# Substitutions in a nanobody against a sigma-70 region 4 protein

The target was the RNA polymerase sigma-70 region 4 domain-containing protein from Senegalia massiliensis.

Target sequence: MEIINSINDLYKMLEIWEIRLQAYEEEKKAIEKLGKFGGPKEIGAVDYSQPRVSGGGGQLDFDETLSLLHRIENHISIHEDNIKNIKSKIKSIEDKVNEFEGIDYKVVYYRDIKGMTLQQIADKLNYSKRQIERISSRNKKCI

Starting nanobody, numbered sequentially along its chain: QVQLQESGGGLVQAGGSLRLSCAASGNISSILYTGWYRQAPGKEREFVAAIDRIDDTEYADSVKGRFTISRDNAKNTVYLQMNSLKPEDTAVYYCASNQGEYWGQGTQVTVSS

Predicted starting complex, target first:
């Protein structure tokens, strides 16, 4: 079951990176709202010398908004790339499990990692529900 | 608990397209597998398509090449793009997590000839 633990660790990493990406996306939305209300003050001329922090309004000038958005977009891109790489690693390991592991490992994998019910596993592996129930019972979930 | 809400159903002519949405809320970290099922009047509910957390997809043979399942993690939403619709695609479409642990209320799709 060591390969199951390694896959589970990768899914934990994926969750952490997904949470971080969501936080950056929420921050991006907040900054976009601030920039919408604090757009350029003068048509044809932009005053970059004055920040527009009103204590409660939370407005940013145009240059500050662009700078913050660029930094956040860089973070989003990095996190998207890492998520893609983690998903690719998981897929590669799962393909090896499905190719080389016996029925007991597959049942434990689909039950514990993929979250499938015993009926779903039976349908997917073309086994009866009773066969899968026996296999699941002899492979009780460990810590 | 997980709550699933379907939307995007409606009436469309044969050959047309619809996009169904399944928005998830609640304890969404427990969702490992999301699928679409459909049930026509007087028939058993049947599998349509599914997607897992790493974007691996499955399709029923009857919809391969016409339907596409996808996910938007930022919106916690799974989509079913249905193209080249046929009258036999008429059904109530259900979104389900973990193959039936959680179900939505369903959305009607009607394809007229």
């Amino acid at each position: 079951m060591e390969i199951i633990n390694s896959i589970n660790d990768l899914y934990k990493m994926l969750e952490i990176w997904e949470i971080r990406l969501q936080a950056y996306e929420e921050e991006k939305k907040a900054i976009e709202k601030l920039g919408k209300f604090g757009g350029p003050k003068e048509i044809g001329a932009v005053d970059y010398s004055q920040p527009r922090v009103s204590g409660g309004g939370g407005q940013l000038d145009f240059d500050e908004t662009l700078s913050l958005l660029h930094r956040i977009e860089n973070h989003i891109s990095i996190h998207e790339d890492n998520i893609k790489n983690i998903k690719s690693k998981i897929k590669s390991i799962e393909d090896k499990v499905n190719e080389f592991e016996g029925i007991d490992y597959k049942v434990v994998y689909y039950r514990d990692i993929k979250g499938m019910t015993l009926q779903q596993i039976a349908d997917k592996l073309n086994y009866s529900k009773r066969q899968i129930e026996r296999i699941s019972s002899r492979n009780k979930k460990c810590i | 608990q997980v709550q699933l809400q379907e939307s995007g159903g409606g009436l469309v002519q044969a050959g047309g397209s619809l996009r169904l949405s399944c928005a998830a809320s609640g304890n969404i970290s427990s969702i490992l597998y999301t699928g679409w099922y459909r049930q026509a009047p007087g028939k058993e509910r049947e599998f349509v398509a599914a997607i897992d957390r790493i974007d691996d997809t499955e399709y029923a043979d009857s919809v391969k090449g016409r339907f596409t399942i996808s996910r938007d993690n930022a919106k916690n939403t799974v989509y079913l793009q249905m193209n080249s619709l046929k009258p036999e695609d008429t059904a109530v479409y259900y979104c389900a997590s973990n193959q039936g642990e959680y179900w939505g209320q369903g959305t009607q799709v009607t394809v007229s000839s």

All structures and binding outcomes here were predicted by computation, and none was measured in an assay.

## Candidate 1: Glu58Tyr

The starting nanobody could not be placed reliably on the target, so Glu58, in its CDR2 loop, had no identifiable partners. Introducing Glu58Tyr decreased the predicted affinity. The placement stayed uncertain, leaving no contacts to explain why, and the starting design remained the running best.

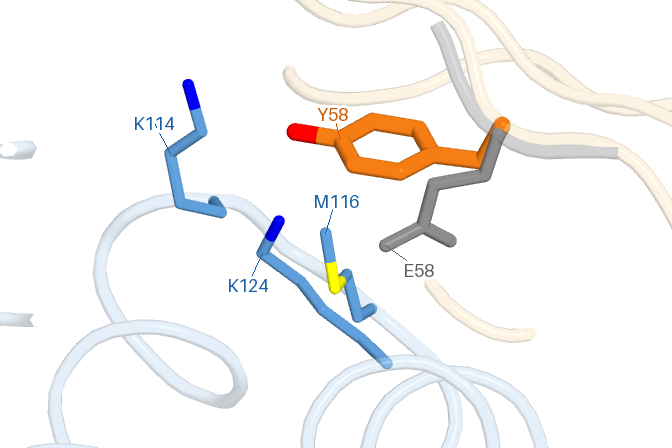
Glu58Tyr near target Lys114, Met116 and Lys124, with the old binder laid onto the new pose, the old side chain gray, the new one orange and target residues blue. In every panel, a dashed line is a polar contact in that particular model; the text goes by what most predictions agree on, which may be fewer bonds.

## Candidate 2: Ile54Val and Gln99Asn

This candidate shortened Ile54 in CDR2 and Gln99 in CDR3, neither of which had known contacts. The prediction was reduced binding. Each side chain lost a carbon while keeping its chemical character, but without a dependable pose the cause was unclear.

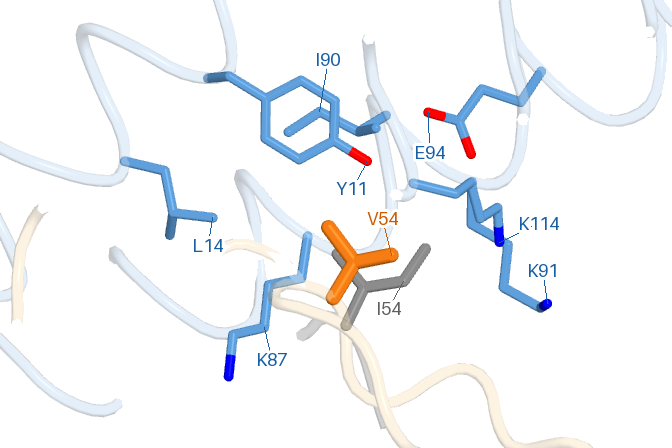
Ile54Val near target Tyr11, Lys87, Ile90 and Lys91.

## Candidate 3: Arg53Lys and Asn98Ile

Modeled here were Arg53Lys in CDR2 and Asn98Ile in CDR3, again at residues with unknown partners, and they appeared to impair binding. The first kept a positive charge and the second replaced an amide with a hydrocarbon. No convincing complex emerged.

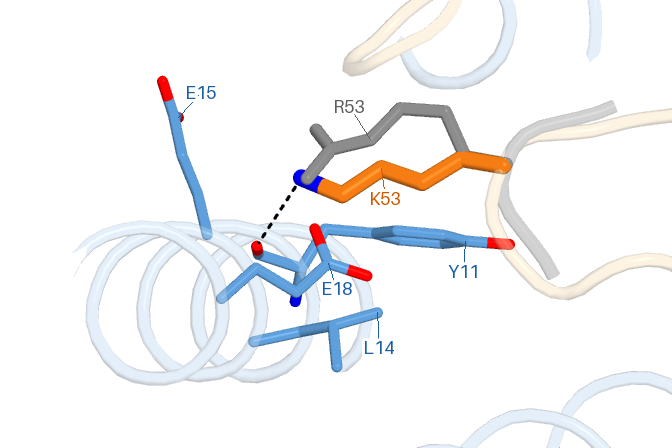
Arg53Lys near target Tyr11, Leu14, Glu15 and Glu18.

## Candidate 4: Asp52Glu and Asp55Asn

Neither of these CDR2 aspartates had an established contact. Introducing Asp52Glu and Asp55Asn, which lengthened one and neutralized the other, lowered the computed affinity. The binder's position remained unresolved.

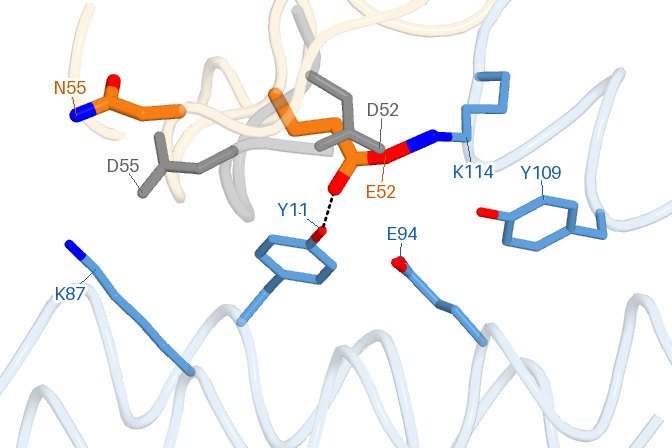
Asp52Glu and Asp55Asn near target Lys87, Glu94 and Lys114.

## Candidate 5: Tyr33Gly and Arg53Pro

Next came Tyr33Gly in CDR1 and Arg53Pro, removing large side chains whose partners were unknown. Binding was predicted to weaken. Glycine loosens a backbone and proline restricts it, but the pose was too uncertain to show whether either effect mattered.

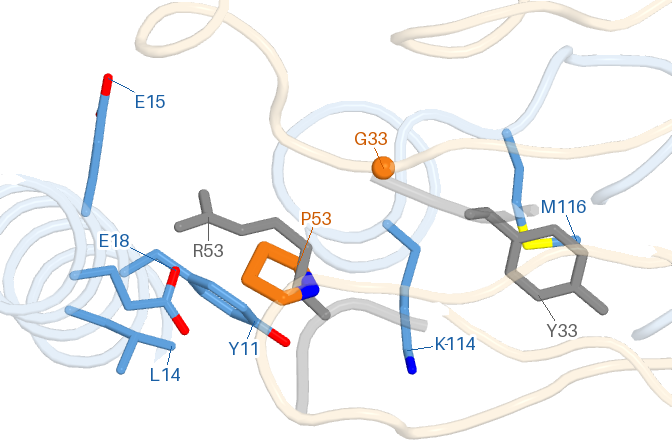
Tyr33Gly and Arg53Pro near target Tyr11, Glu18, Lys114 and Met116.

## Candidate 6: Leu32Lys and Tyr33Gln

This model replaced Leu32 and Tyr33, CDR1 neighbors with no assignable contacts, with flexible polar residues. Predicted binding improved greatly, and the candidate became the running best.

The binder now had a credible pose. Its Lys32 hydrogen-bonded to the backbone of target Asp112, while its Gln33 made no steady contact. Lysine's amine may have supplied an anchor that leucine could not, though replacing the bulky tyrosine may also have helped.

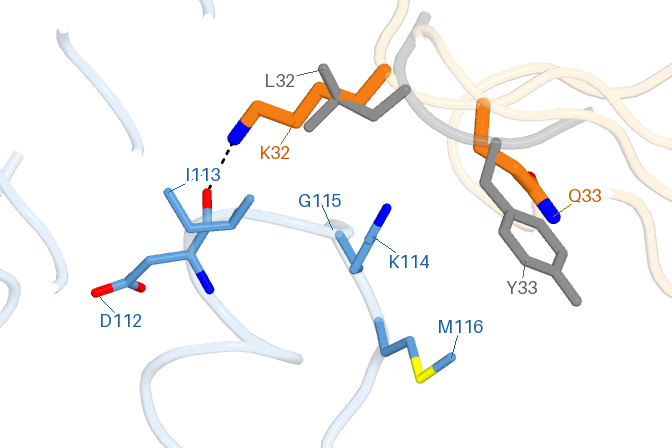
Leu32Lys and Tyr33Gln beside the target stretch from Asp112 to Met116.

## Candidate 7: Ser29Leu

Ser29 in CDR1 only grazed target Glu15. Introducing Ser29Leu decreased the predicted affinity.

The leucine packed against target Ile19, while binder Arg53 traded its hydrogen bond to the target's Ile113 backbone for a salt bridge with target Glu18. The new contacts may have been worth less than the backbone bond.

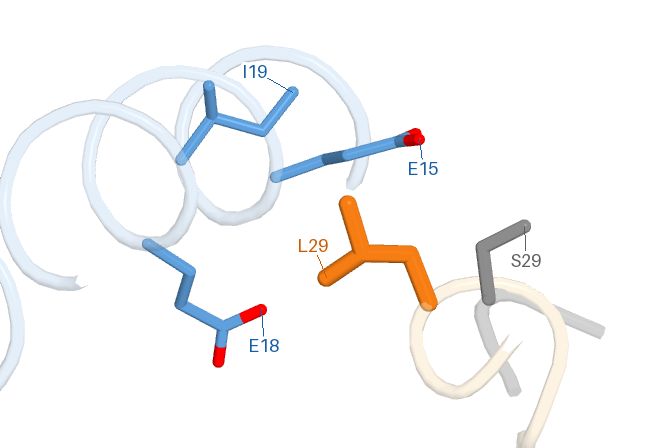
Ser29Leu near target Glu15, Glu18 and Ile19.

## Candidate 8: Asp56Glu and Asn98Asp

Binder Asp56 lay against target Lys91 and formed a salt bridge with it, but also sat near the like charge of target Glu94. Binder Asn98 brushed target Gly115. The prediction for Asp56Glu with Asn98Asp was enhanced binding, and both were carried forward.

Glu56 kept the Lys91 contacts and, in this model, avoided Glu94. Asp98 still hardly met the target. Binder Gln33 gained packing and a backbone hydrogen bond at Gly115, while binder Gln99 lost hold of target Gln120. Better charge spacing or a better seated CDR1 could explain the gain, but neither substitution was tested alone.

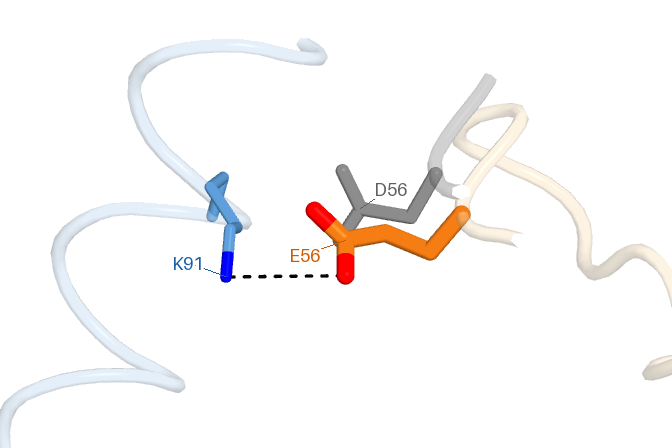
Asp56Glu beside target Lys91.

## Candidate 9: Gln33Asn and Gln99Lys

Binder Gln33 hydrogen-bonded to target Gln120 and the Gly115 backbone. Binder Gln99 bonded to the target backbone at Arg111 and Gly115 and packed against Gly115 and Met116. Modeled together, Gln33Asn and Gln99Lys appeared to impair binding.

Asn33 kept only its packing against Gly115, probably being too short for the hydrogen bonds. Lys99 lost the Arg111 bond and brought a positive charge near target Lys141. Binder Arg53 also switched from target Ile113 to Glu18 again. Any of these could have contributed.

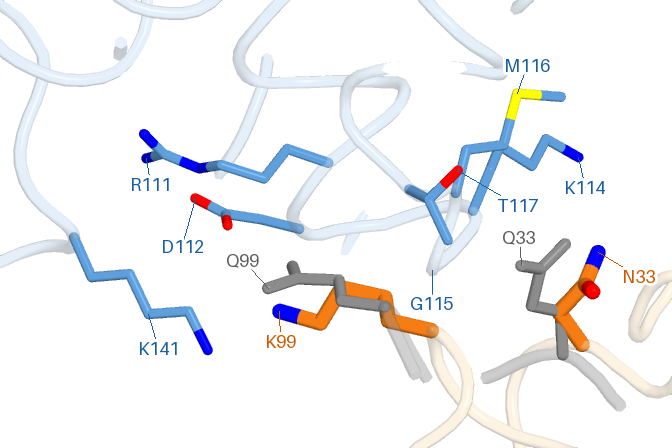
Gln33Asn and Gln99Lys near target Arg111, Gly115, Met116 and Lys141.

## Candidate 10: Lys32Leu and Asp98Thr

Binder Lys32 bonded to the target's Asp112 backbone and rested against Gly115, although near the like charge of target Lys141. Binder Asp98 skimmed Gly115. Introducing Lys32Leu and Asp98Thr lowered the expected affinity.

Leu32 kept the packing and Thr98 remained peripheral, but the Asp112 bond disappeared, as did binder Gln33's bond to Gly115. Relieving the repulsion apparently did not repay those losses.

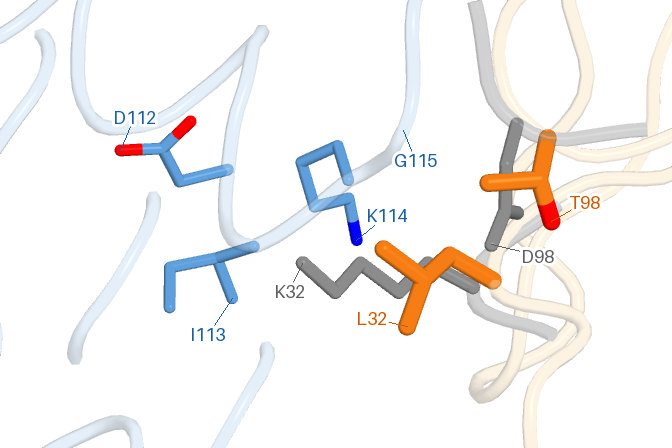
Lys32Leu and Asp98Thr beside target Asp112, Ile113, Lys114 and Gly115.

## Candidate 11: Ile54Gly and Glu58Asp

Binder Ile54 nestled among target Tyr11, Lys87, Ile90 and Lys91, and binder Glu58 formed a salt bridge with target Lys124. For Ile54Gly with Glu58Asp, the prediction was sharply reduced binding.

Gly54 made only glancing contacts, and Asp58 lost the bridge and scarcely reached target Gln120. CDR1 also loosened at target Gly115. Lysine's hydrocarbon stem offers a nonpolar surface, so removing the isoleucine probably uncovered a hydrophobic patch, though the shorter acid may have shared the blame.

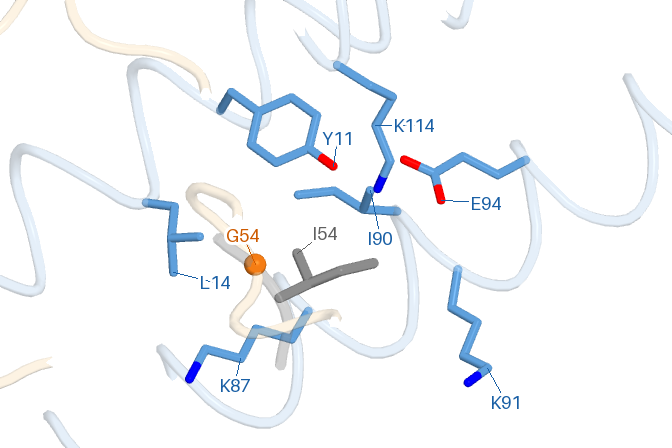
Ile54Gly among target Tyr11, Leu14, Lys87, Ile90 and Lys91.

## Candidate 12: Gln33Glu and Asp98Gly

Binder Gln33 linked target Gly115 and Gln120, while binder Asp98 lay at the fringe of Gly115. When Gln33Glu and Asp98Gly were modeled, binding appeared weaker.

The pose shifted. Glu33 packed against target Lys114 and formed a salt bridge with Lys124, Gly98 made only faint contacts, and binder Tyr37 met target Gln120 and Asp123. Binder Arg53 lost target Tyr11 and Ile113. Unlike an amide, a carboxylate cannot donate hydrogen bonds, which may have encouraged this rearrangement.

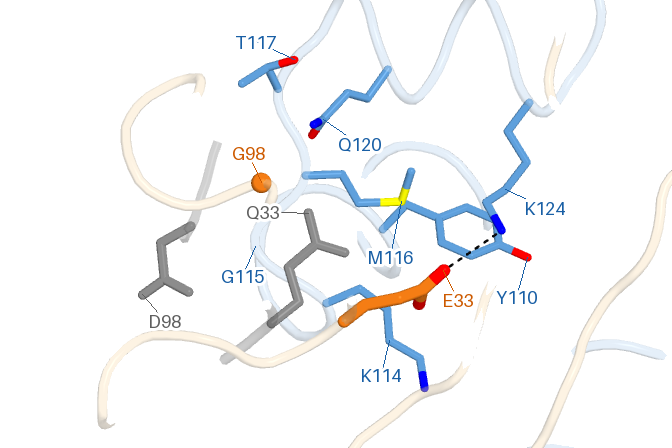
Gln33Glu and Asp98Gly near target Lys114, Gly115, Gln120 and Lys124.

## Candidate 13: Lys32Leu and Asp98Asn

These substitutions restored starting residues where binder Lys32 held the target's Asp112 backbone and binder Asp98 brushed Gly115. Introducing them greatly decreased the predicted affinity.

Leu32 again packed without the hydrogen bond, Asn98 stayed marginal, and binder Gln33 lost its grip on both target Gly115 and Gln120. Only position 98 differed from candidate 10, so the steeper fall suggested an indirect role for it, perhaps in positioning Gln33.

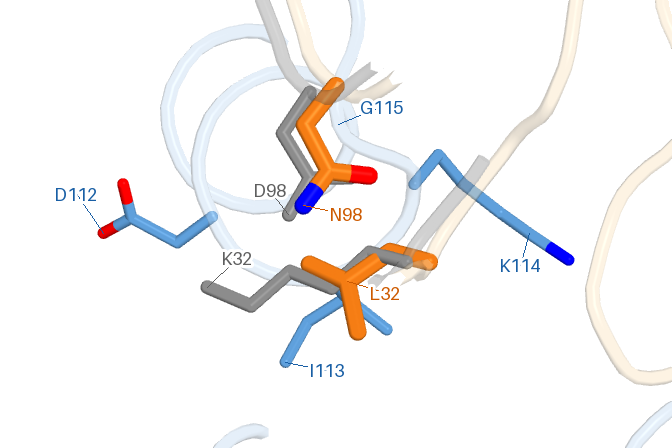
Lys32Leu and Asp98Asn beside target Asp112, Ile113, Lys114 and Gly115.

## Candidate 14: Glu56Pro and Gly100Glu

Binder Glu56 packed and paired its charge with target Lys91, whereas Gly100 in CDR3 had no steady partner. The prediction for Glu56Pro with Gly100Glu was much weaker binding.

The binder could no longer be placed reliably. Losing the salt bridge or distorting either loop was plausible, but there were no contacts to decide between them.

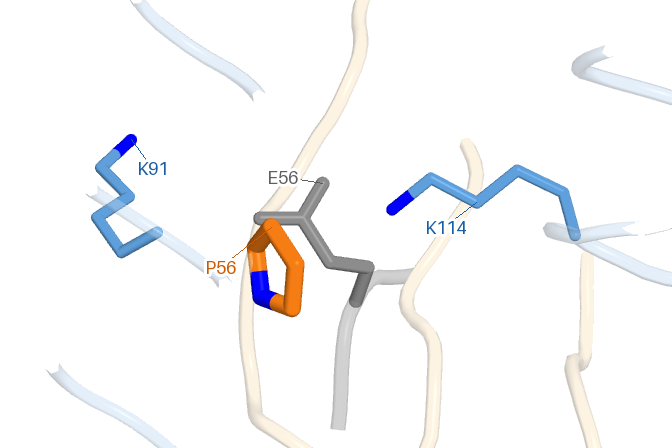
Glu56Pro near target Lys91 and Lys114.

## Candidate 15: Glu58Gln

Modeled alone in this case was Glu58Gln, which neutralized the binder's salt-bridge partner for target Lys124. It appeared to enhance binding and joined the running best.

Gln58 packed against target Gln120 and hydrogen-bonded to both its side chain and backbone. Binder Gln99 also gained a bond to the target's Met116 backbone. An amide that both donates and accepts hydrogen bonds probably suited this site better than an acid, especially as salt bridges often add little at a protein's surface.

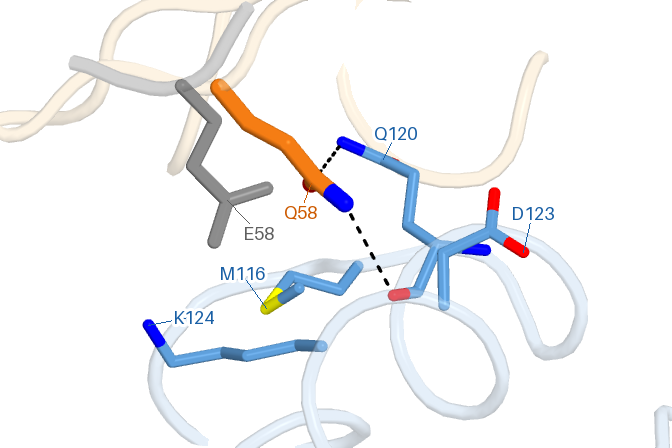
Glu58Gln near target Met116, Gln120, Asp123 and Lys124.

## Candidate 16: Asp52Gln and Asp98Leu

Binder Asp52 packed against target Lys114 in a salt bridge, and binder Asp98 grazed target Gly115. Introducing Asp52Gln and Asp98Leu cut the computed affinity sharply.

Gln52 kept the packing without the bridge, Leu98 had no steady contact, and binder Gln33 came away from target Gly115 and Met116. Binder Glu56 also approached the like charge of target Asp95. The lost charge pair and the disturbed CDR1 were both plausible causes.

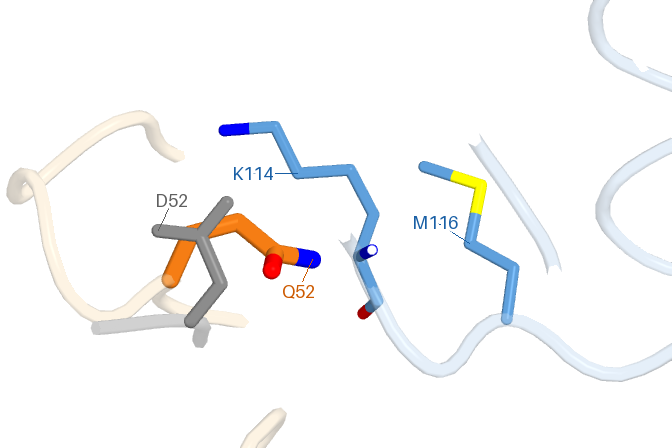
Asp52Gln near target Lys114 and Met116.

## Candidate 17: Ile54Leu and Gln58Tyr

Binder Ile54 covered target Tyr11, Lys87, Ile90 and Lys91, while binder Gln58 held target Gln120. With Ile54Leu and Gln58Tyr, binding was predicted to fall steeply.

Leu54 kept that packing except at Lys91. Tyr58 lost the hydrogen bonds and only skimmed the target, and binder Phe47 and Gln33 lost contacts too. Tyrosine had also fared poorly in candidate 1, suggesting a misfit, although leucine's different branching could have contributed.

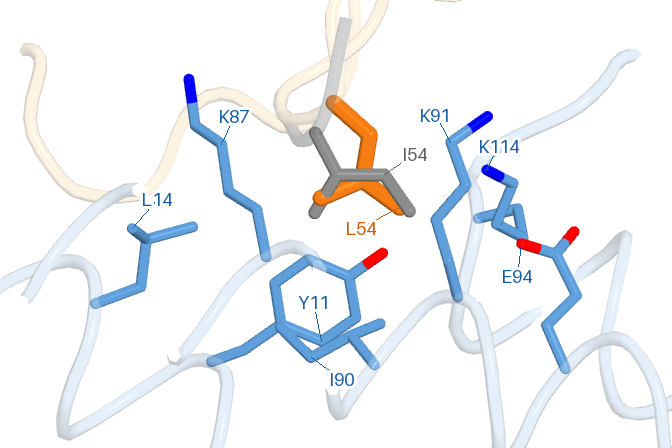
Ile54Leu among target Tyr11, Lys87, Ile90 and Lys91.

## The final design and what the target wants

Candidate 15 was the best overall, carrying Leu32Lys, Tyr33Gln, Asp56Glu, Glu58Gln and Asn98Asp. Its interface was modeled with confidence, and its predicted binding was far better than the starting design's.

Final sequence: QVQLQESGGGLVQAGGSLRLSCAASGNISSIKQTGWYRQAPGKEREFVAAIDRIDETQYADSVKGRFTISRDNAKNTVYLQMNSLKPEDTAVYYCASDQGEYWGQGTQVTVSS

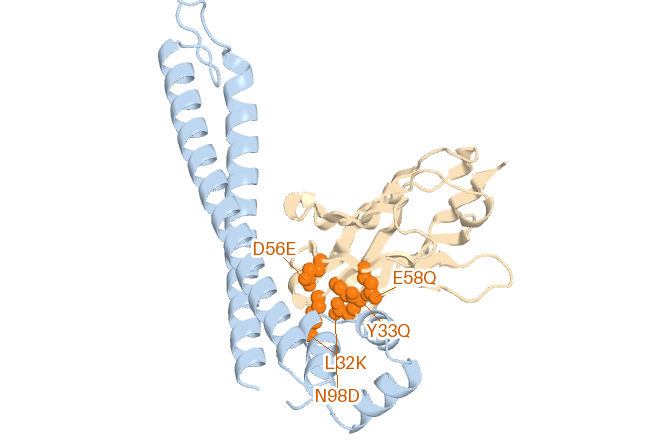
The final complex, with the target pale blue, the binder pale orange and side chains that differ from the start as orange spheres.

The predictions favored long polar side chains that reached the target's backbone from Arg111 to Gln120: lysine at binder position 32, arginine at 53, and glutamine at 33, 58 and 99. They also favored isoleucine at 54 against the target patch around Tyr11 and Ile90, flanked by acids. Binder Asp52 paired with target Lys114, Asp55 with Lys87, and Glu56 with Lys91 and Lys114, although target Glu94 was again close to Glu56. Aspartate at binder position 98 seemed to help indirectly.

The predictions disfavored candidates that shortened these glutamines, reshaped Ile54, removed the CDR2 acids at 52, 55 or 56, or put leucine at 29 or 32, tyrosine at 58 or lysine at 99. Most of those substitutions came in pairs, so their individual costs remained uncertain. Across the series, the predictions favored keeping hydrogen bonds to the target's backbone over trading them for new packing or salt bridges.